Scientist: The target is a ubiquitin-like domain-containing protein from Echinostoma caproni, possibly just one domain. The site consists mostly of strands and loops, and the binder is a nanobody.

Target sequence: MRVFVKRFEIDRREAHVDADATVADLGNEVRKLWQVPPTHQVHVINGDMVMNPSDKLSFYGIRDGSILNVDFTSFN

Starting nanobody: QVQLVESGGGLVQPGGSLRLSCAASGFTSDNVYIAWFRQAPGKEREGVSWLRLSSGSTTYVDSVKDRFTISRHNANNTVYLQMNMLKPEDTAIYYCAALISIITGRRYRPTTYWGQGTQVTVSS

Colleague: Numbering is sequential along each chain, with no antibody scheme. However plausible, the structures and binding effects are all computed, not measured.

Scientist: In the binder's CDR3, Ser101 touches target Phe8 and hydrogen-bonds to Asp71. What does Ser101Glu do?

Colleague: Predicted binding is greatly reduced, and no reliable pose emerges. A longer, negative side chain probably crowds and repels target Asp71.

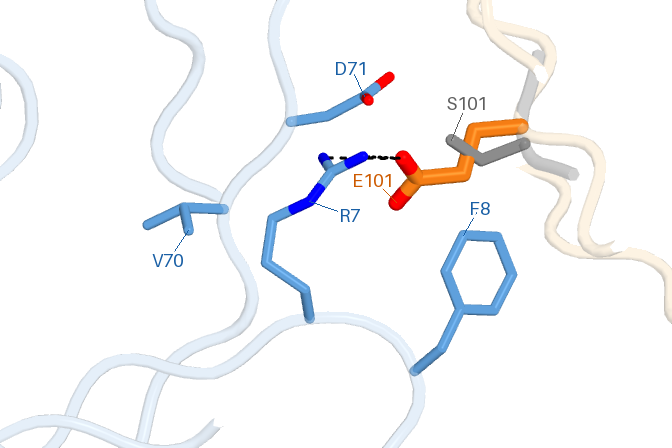
Ser101Glu, with the old side chain gray, the new one orange, and target Arg7, Phe8, Val70 and Asp71 blue. In every panel, a dashed line is a polar contact in that particular model; the text goes by what most predictions agree on, which may be fewer bonds.

Scientist: And Leu99Phe, where the CDR3 leucine lies against target Phe8 and Ile10?

Colleague: It is predicted to bind better and becomes the current lead. The ring keeps both partners, perhaps covering this hydrophobic patch more fully.

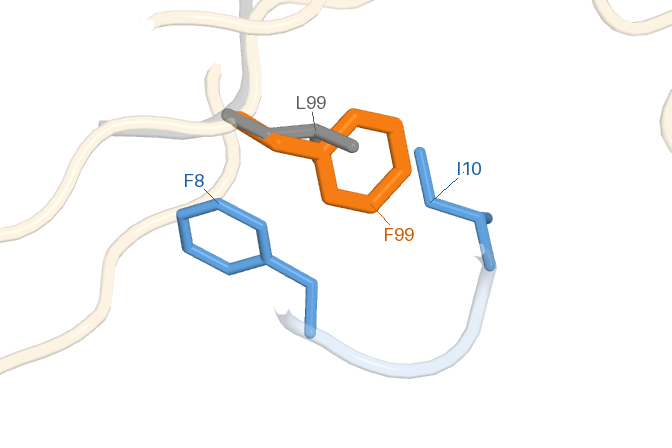
Leu99Phe beside target Phe8 and Ile10.

Scientist: Pro110 in CDR3 also touches target Phe8. What about Pro110Thr?

Colleague: That gives a predicted loss, so proline stays. Threonine still meets Phe8, and the contacts do not explain the difference.

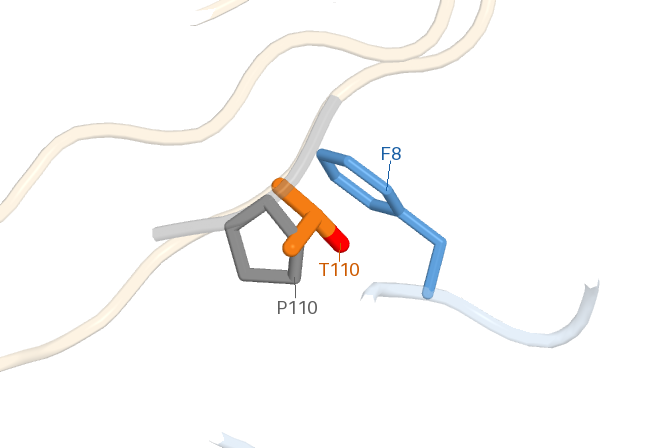
Pro110Thr beside target Phe8.

Scientist: How does Tyr33Leu+Ile103His fare? Tyr33 in CDR1 contacts target Arg7, Phe8, Ile10 and Asp11, hydrogen-bonding to Asp11 and Trp34. Ile103 in CDR3 meets target His43, Val50 and Asp71.

Colleague: It is predicted to bind much more weakly. The pose changes, with Leu33 against target Met49 and Tyr60, and His103 grazing target Asp48. The original arrangement probably depends on one or both replaced residues.

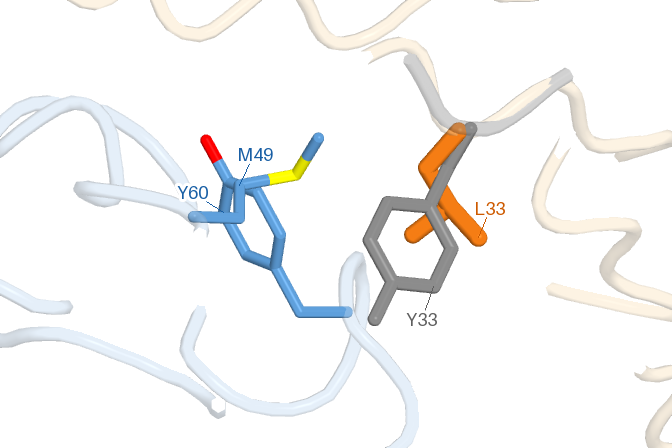
Tyr33Leu near target Met49 and Tyr60, with the old binder laid onto the new pose.

Scientist: Consider Arg52Trp+Phe99Leu. Arg52 in CDR2 rests on target Trp34 and hydrogen-bonds to its backbone, while Phe99 covers target Phe8 and Ile10.

Colleague: Predicted binding is improved, and both substitutions enter the current lead. Trp52 meets target Arg7, Pro37 and Phe72, Leu99 keeps the same partners, and binder Trp50 gains a hydrogen bond to target Asp11. The broad indole plausibly suits this partly nonpolar surface, though its effect is not isolated here.

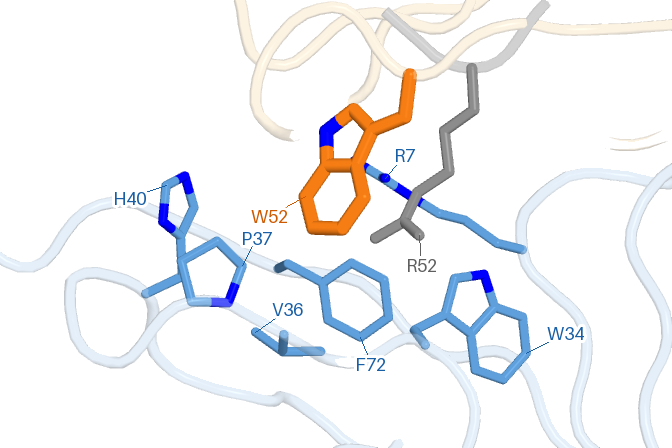
Arg52Trp among target Arg7, Trp34, Pro37 and Phe72.

Scientist: What of Asn31Tyr+Tyr108Arg? Asn31 in CDR1 hydrogen-bonds to target Arg7 and the Phe72 backbone. Tyr108 in CDR3 lies across target Ile45, Asp48, Asn69 and Asp71, bonding backbone to backbone with Asp48.

Colleague: The predicted loss is large. Tyr31 touches target Thr73 and Ser74, without the old hydrogen bonds. Arg108 keeps the backbone bond and forms a salt bridge with target Asp71, but binder Ile103 loses target Val50 and Asp71. The charge pair apparently cannot offset what is lost.

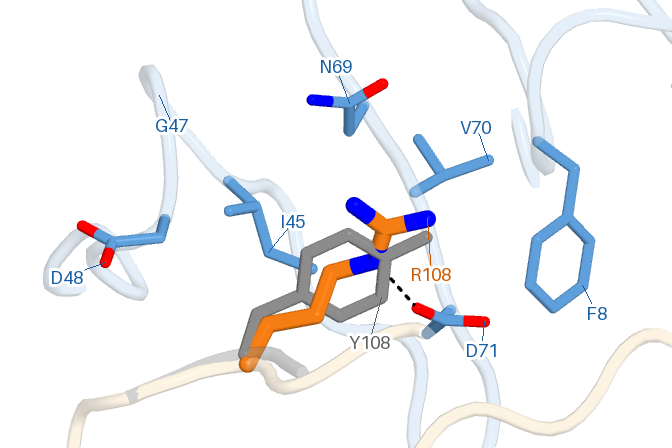
Tyr108Arg near target Ile45, Asp48, Asn69 and Asp71.

Scientist: And Leu53Ser+Ser55Thr+Pro110Thr? The two CDR2 residues have no stable target contact, and Pro110 touches target Phe8.

Colleague: This variant is predicted to bind more tightly and becomes the current lead. Thr55 reaches target Pro37, Ser53 still has no steady partner, and Thr110 retains target Phe8. Since Pro110Thr alone is computed to be unfavorable in an earlier lead, the CDR2 changes may supply the gain, but neither is tested separately.

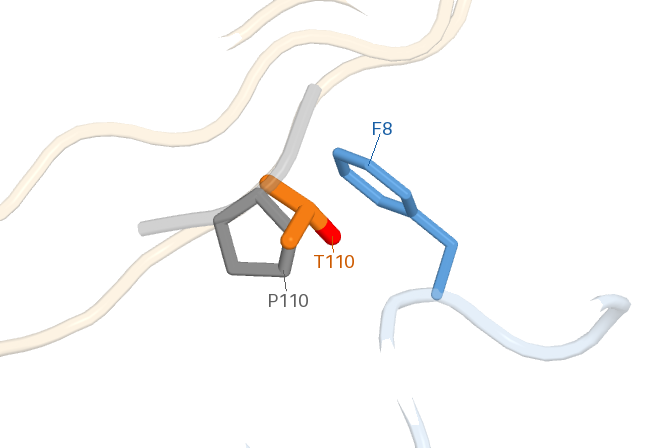
Pro110Thr next to target Phe8.

Scientist: What happens with Leu99His+Tyr108Phe? Leucine sits on target Phe8 and Ile10, and tyrosine spans target Ile45, Asp48, Asn69 and Asp71.

Colleague: The pair is computed to be strongly unfavorable. Both new residues keep those partners, so contacts alone give no explanation. Histidine may be too polar for its patch, or the tyrosine hydroxyl may matter.

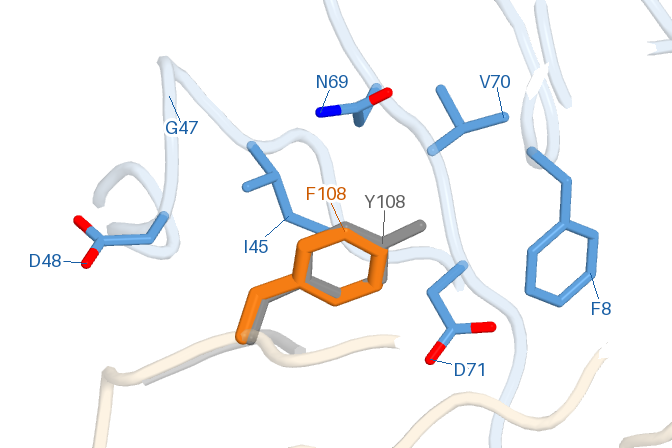
Tyr108Phe with target Ile45, Asp48, Asn69 and Asp71.

Scientist: Thr55Gly+Tyr108Arg changes that same tyrosine and the threonine touching target Pro37. What follows?

Colleague: Predicted binding is sharply reduced. Gly55 loses Pro37, while Arg108 forms salt bridges with target Asp48 and Asp71. Both variants with this arginine fare poorly, suggesting that charge cannot replace the ring, although each carries another substitution.

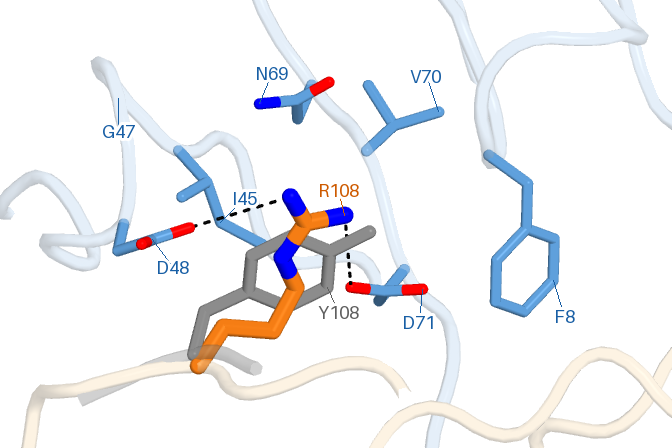
Tyr108Arg beside target Ile45, Asp48, Asn69 and Asp71.

Scientist: What about Tyr33Phe alone? The tyrosine now contacts target Arg7, Phe8 and Asp11, with hydrogen bonds to Asp11 and Trp34.

Colleague: It is predicted to bind worse. The ring keeps its neighbors but both hydrogen bonds vanish, which points to a useful role for the hydroxyl.

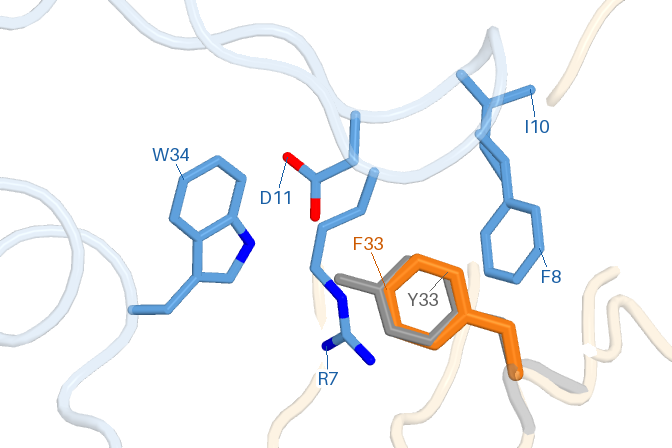
Tyr33Phe among target Arg7, Phe8, Asp11 and Trp34.

Scientist: Take Val32Ala+Ser101Val+Tyr108Phe. Val32 in CDR1 has no steady partner, Ser101 hydrogen-bonds to target Asp71, and Tyr108 touches that aspartate along with target Ile45, Asp48 and Asn69.

Colleague: There is a large predicted loss. Ala32 stays clear of the target, Val101 touches Asp71 without a hydrogen bond, and Phe108 loses Asn69 and Asp71. Binder Ile103 loses Asp71 too. Removing hydroxyls around this target carboxylate probably leaves it poorly satisfied.

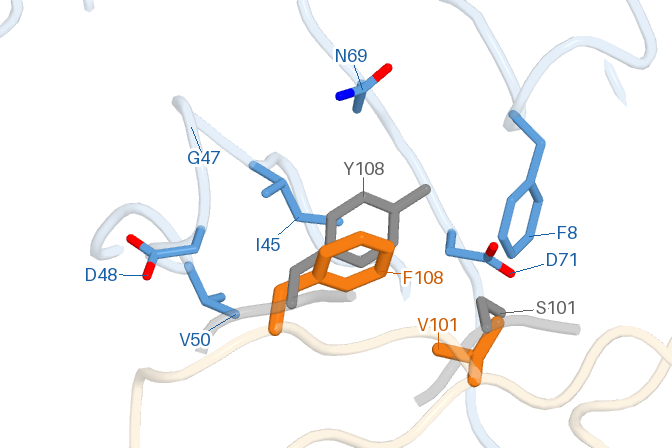
Tyr108Phe+Ser101Val near target Phe8, Ile45, Asp48 and Asp71.

Scientist: And Ser101Leu+Arg106Val? The serine meets target Phe8 and Asp71, while Arg106 in CDR3 lies against target Val50 and hydrogen-bonds to its backbone.

Colleague: This is predicted to bind far worse, with no dependable pose to inspect. Every variant enlarging Ser101 suffers, consistent with a cramped polar site, but losing the arginine may also contribute.

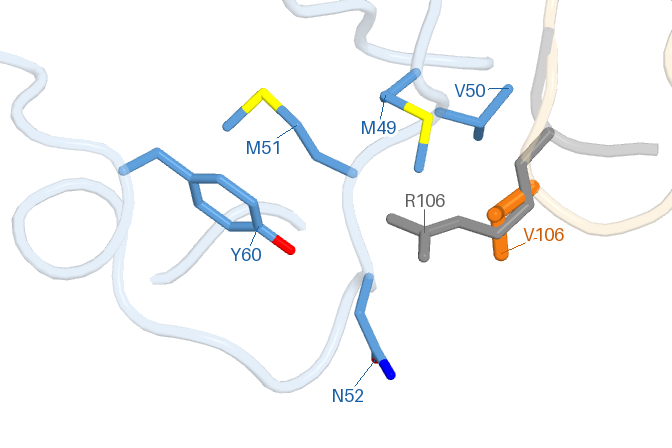
Arg106Val near target Met49, Val50 and Met51.

Scientist: Framework Trp50 touches target Ile10 and hydrogen-bonds to Asp11. How does Trp50Met compare?

Colleague: Predicted binding is greatly reduced. Methionine contacts target Arg7, Ile10 and Asp11 without that bond, and binder Tyr33 loses its bonds to target Asp11 and Trp34. Binder Thr59 picks up Asp11, apparently without compensating. The indole may both donate a bond and position Tyr33.

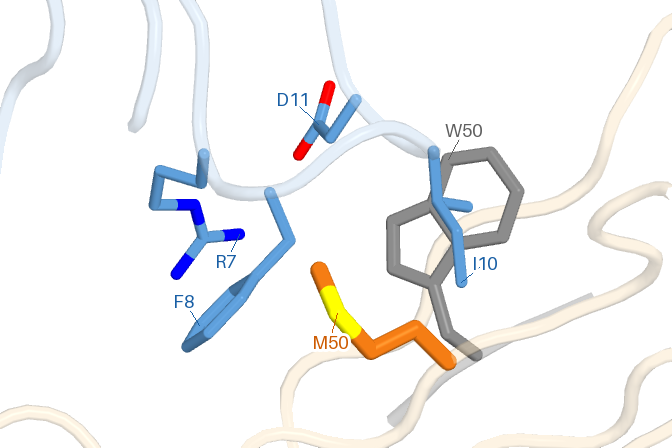
Trp50Met with target Arg7, Phe8, Ile10 and Asp11.

Scientist: What does Tyr33Arg+Leu99Asp do? Both original residues touch target Phe8, with tyrosine also bonding to Asp11 and Trp34, and leucine meeting Ile10.

Colleague: It is computed to be highly unfavorable, and the binder's placement becomes uncertain. Burying charges against the target's Phe8 and Ile10 patch is probably costly.

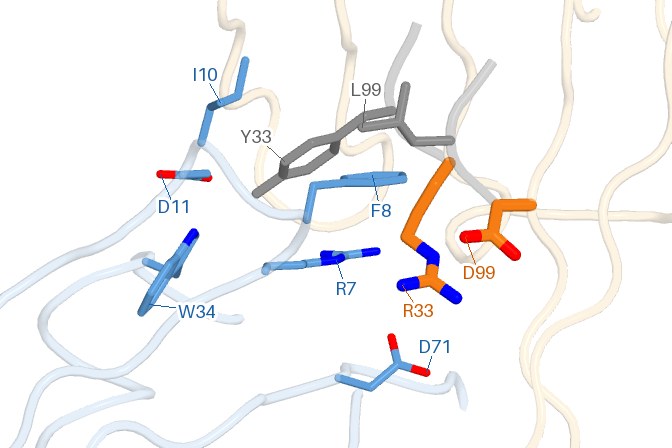
Tyr33Arg+Leu99Asp near target Phe8, Ile10, Asp11 and Trp34.

Scientist: How about Ala35Tyr+Trp50Val? Ala35 in CDR1 only brushes target Ile10, while Trp50 contacts target Ile10 and Asp11.

Colleague: The variant is predicted to bind much more weakly. Tyr35 reaches target Phe8, Val50 keeps only Ile10, and binder Tyr33 trades its usual hydrogen bonds for one to target Asp71. As with Trp50Met, disruption around target Asp11 is a likely cause, though added bulk at position 35 could contribute.

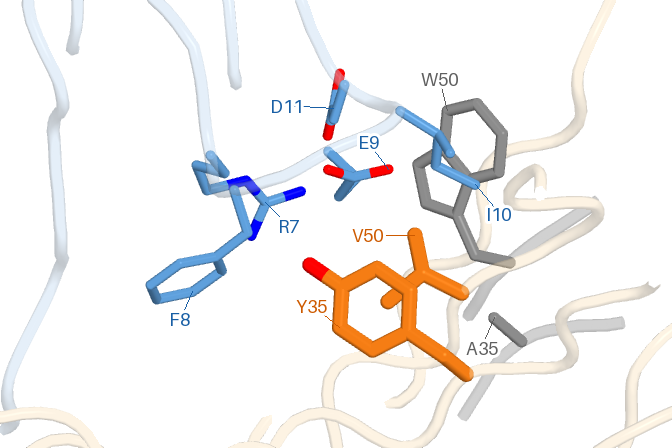
Trp50Val+Ala35Tyr beside target Phe8, Ile10 and Asp11.

Scientist: In the current lead, Trp52 rests against target Arg7, Val36 and Phe72. What about Trp52Gly?

Colleague: That brings a large predicted loss. Glycine makes no lasting contact, binder Trp50 loses its bond to target Asp11, and binder Thr55 shifts from target Pro37 to Phe72. The large ring seems to fill space and steady its neighbors.

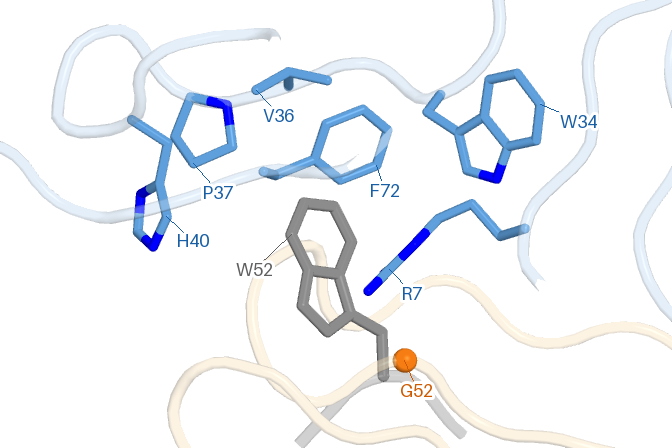
Trp52Gly among target Arg7, Val36, Pro37 and Phe72.

Scientist: Which design is best overall?

Colleague: The one carrying Arg52Trp+Leu53Ser+Ser55Thr+Pro110Thr, with position 99 back to leucine. It is predicted to bind far better than the start, with a confidently modelled interface.

Final sequence: QVQLVESGGGLVQPGGSLRLSCAASGFTSDNVYIAWFRQAPGKEREGVSWLWSSTGSTTYVDSVKDRFTISRHNANNTVYLQMNMLKPEDTAIYYCAALISIITGRRYRTTTYWGQGTQVTVSS

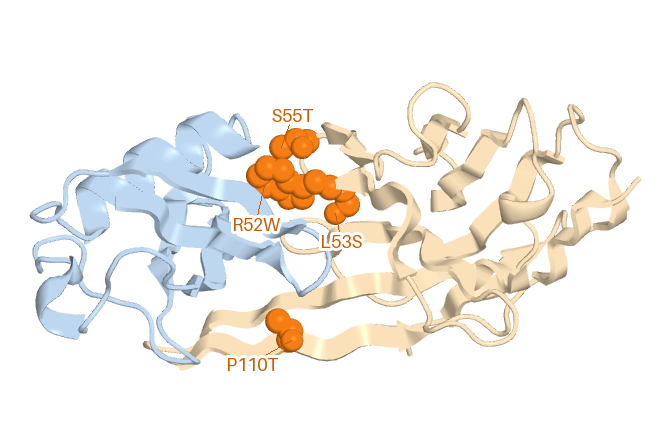
The final complex, with the target pale blue, the binder pale orange and side chains differing from the start as orange spheres.

Scientist: So what does this target want from a binder?

Colleague: The predictions favor hydrophobic cover for target Phe8 and Ile10, with leucine or phenylalanine at binder position 99, phenylalanine doing better in the direct comparison. They favor aromatic hydrogen-bond donors, Tyr33 and Trp50, facing target Asp11, and a large ring at binder position 52, with Thr55 nearby against target Pro37. Around target Asp71, they prefer small, polar Ser101 alongside Ile103 and Tyr108, while the binder backbone at 106 and 108 pairs with target Val50 and Asp48.

They argue against enlarging binder Ser101, shrinking the tryptophans at 50 or 52, or removing the Tyr33 hydroxyl. On the less certain evidence of combined substitutions, they also disfavor polar or charged residues at 99 and replacing Tyr108, even for a new salt bridge.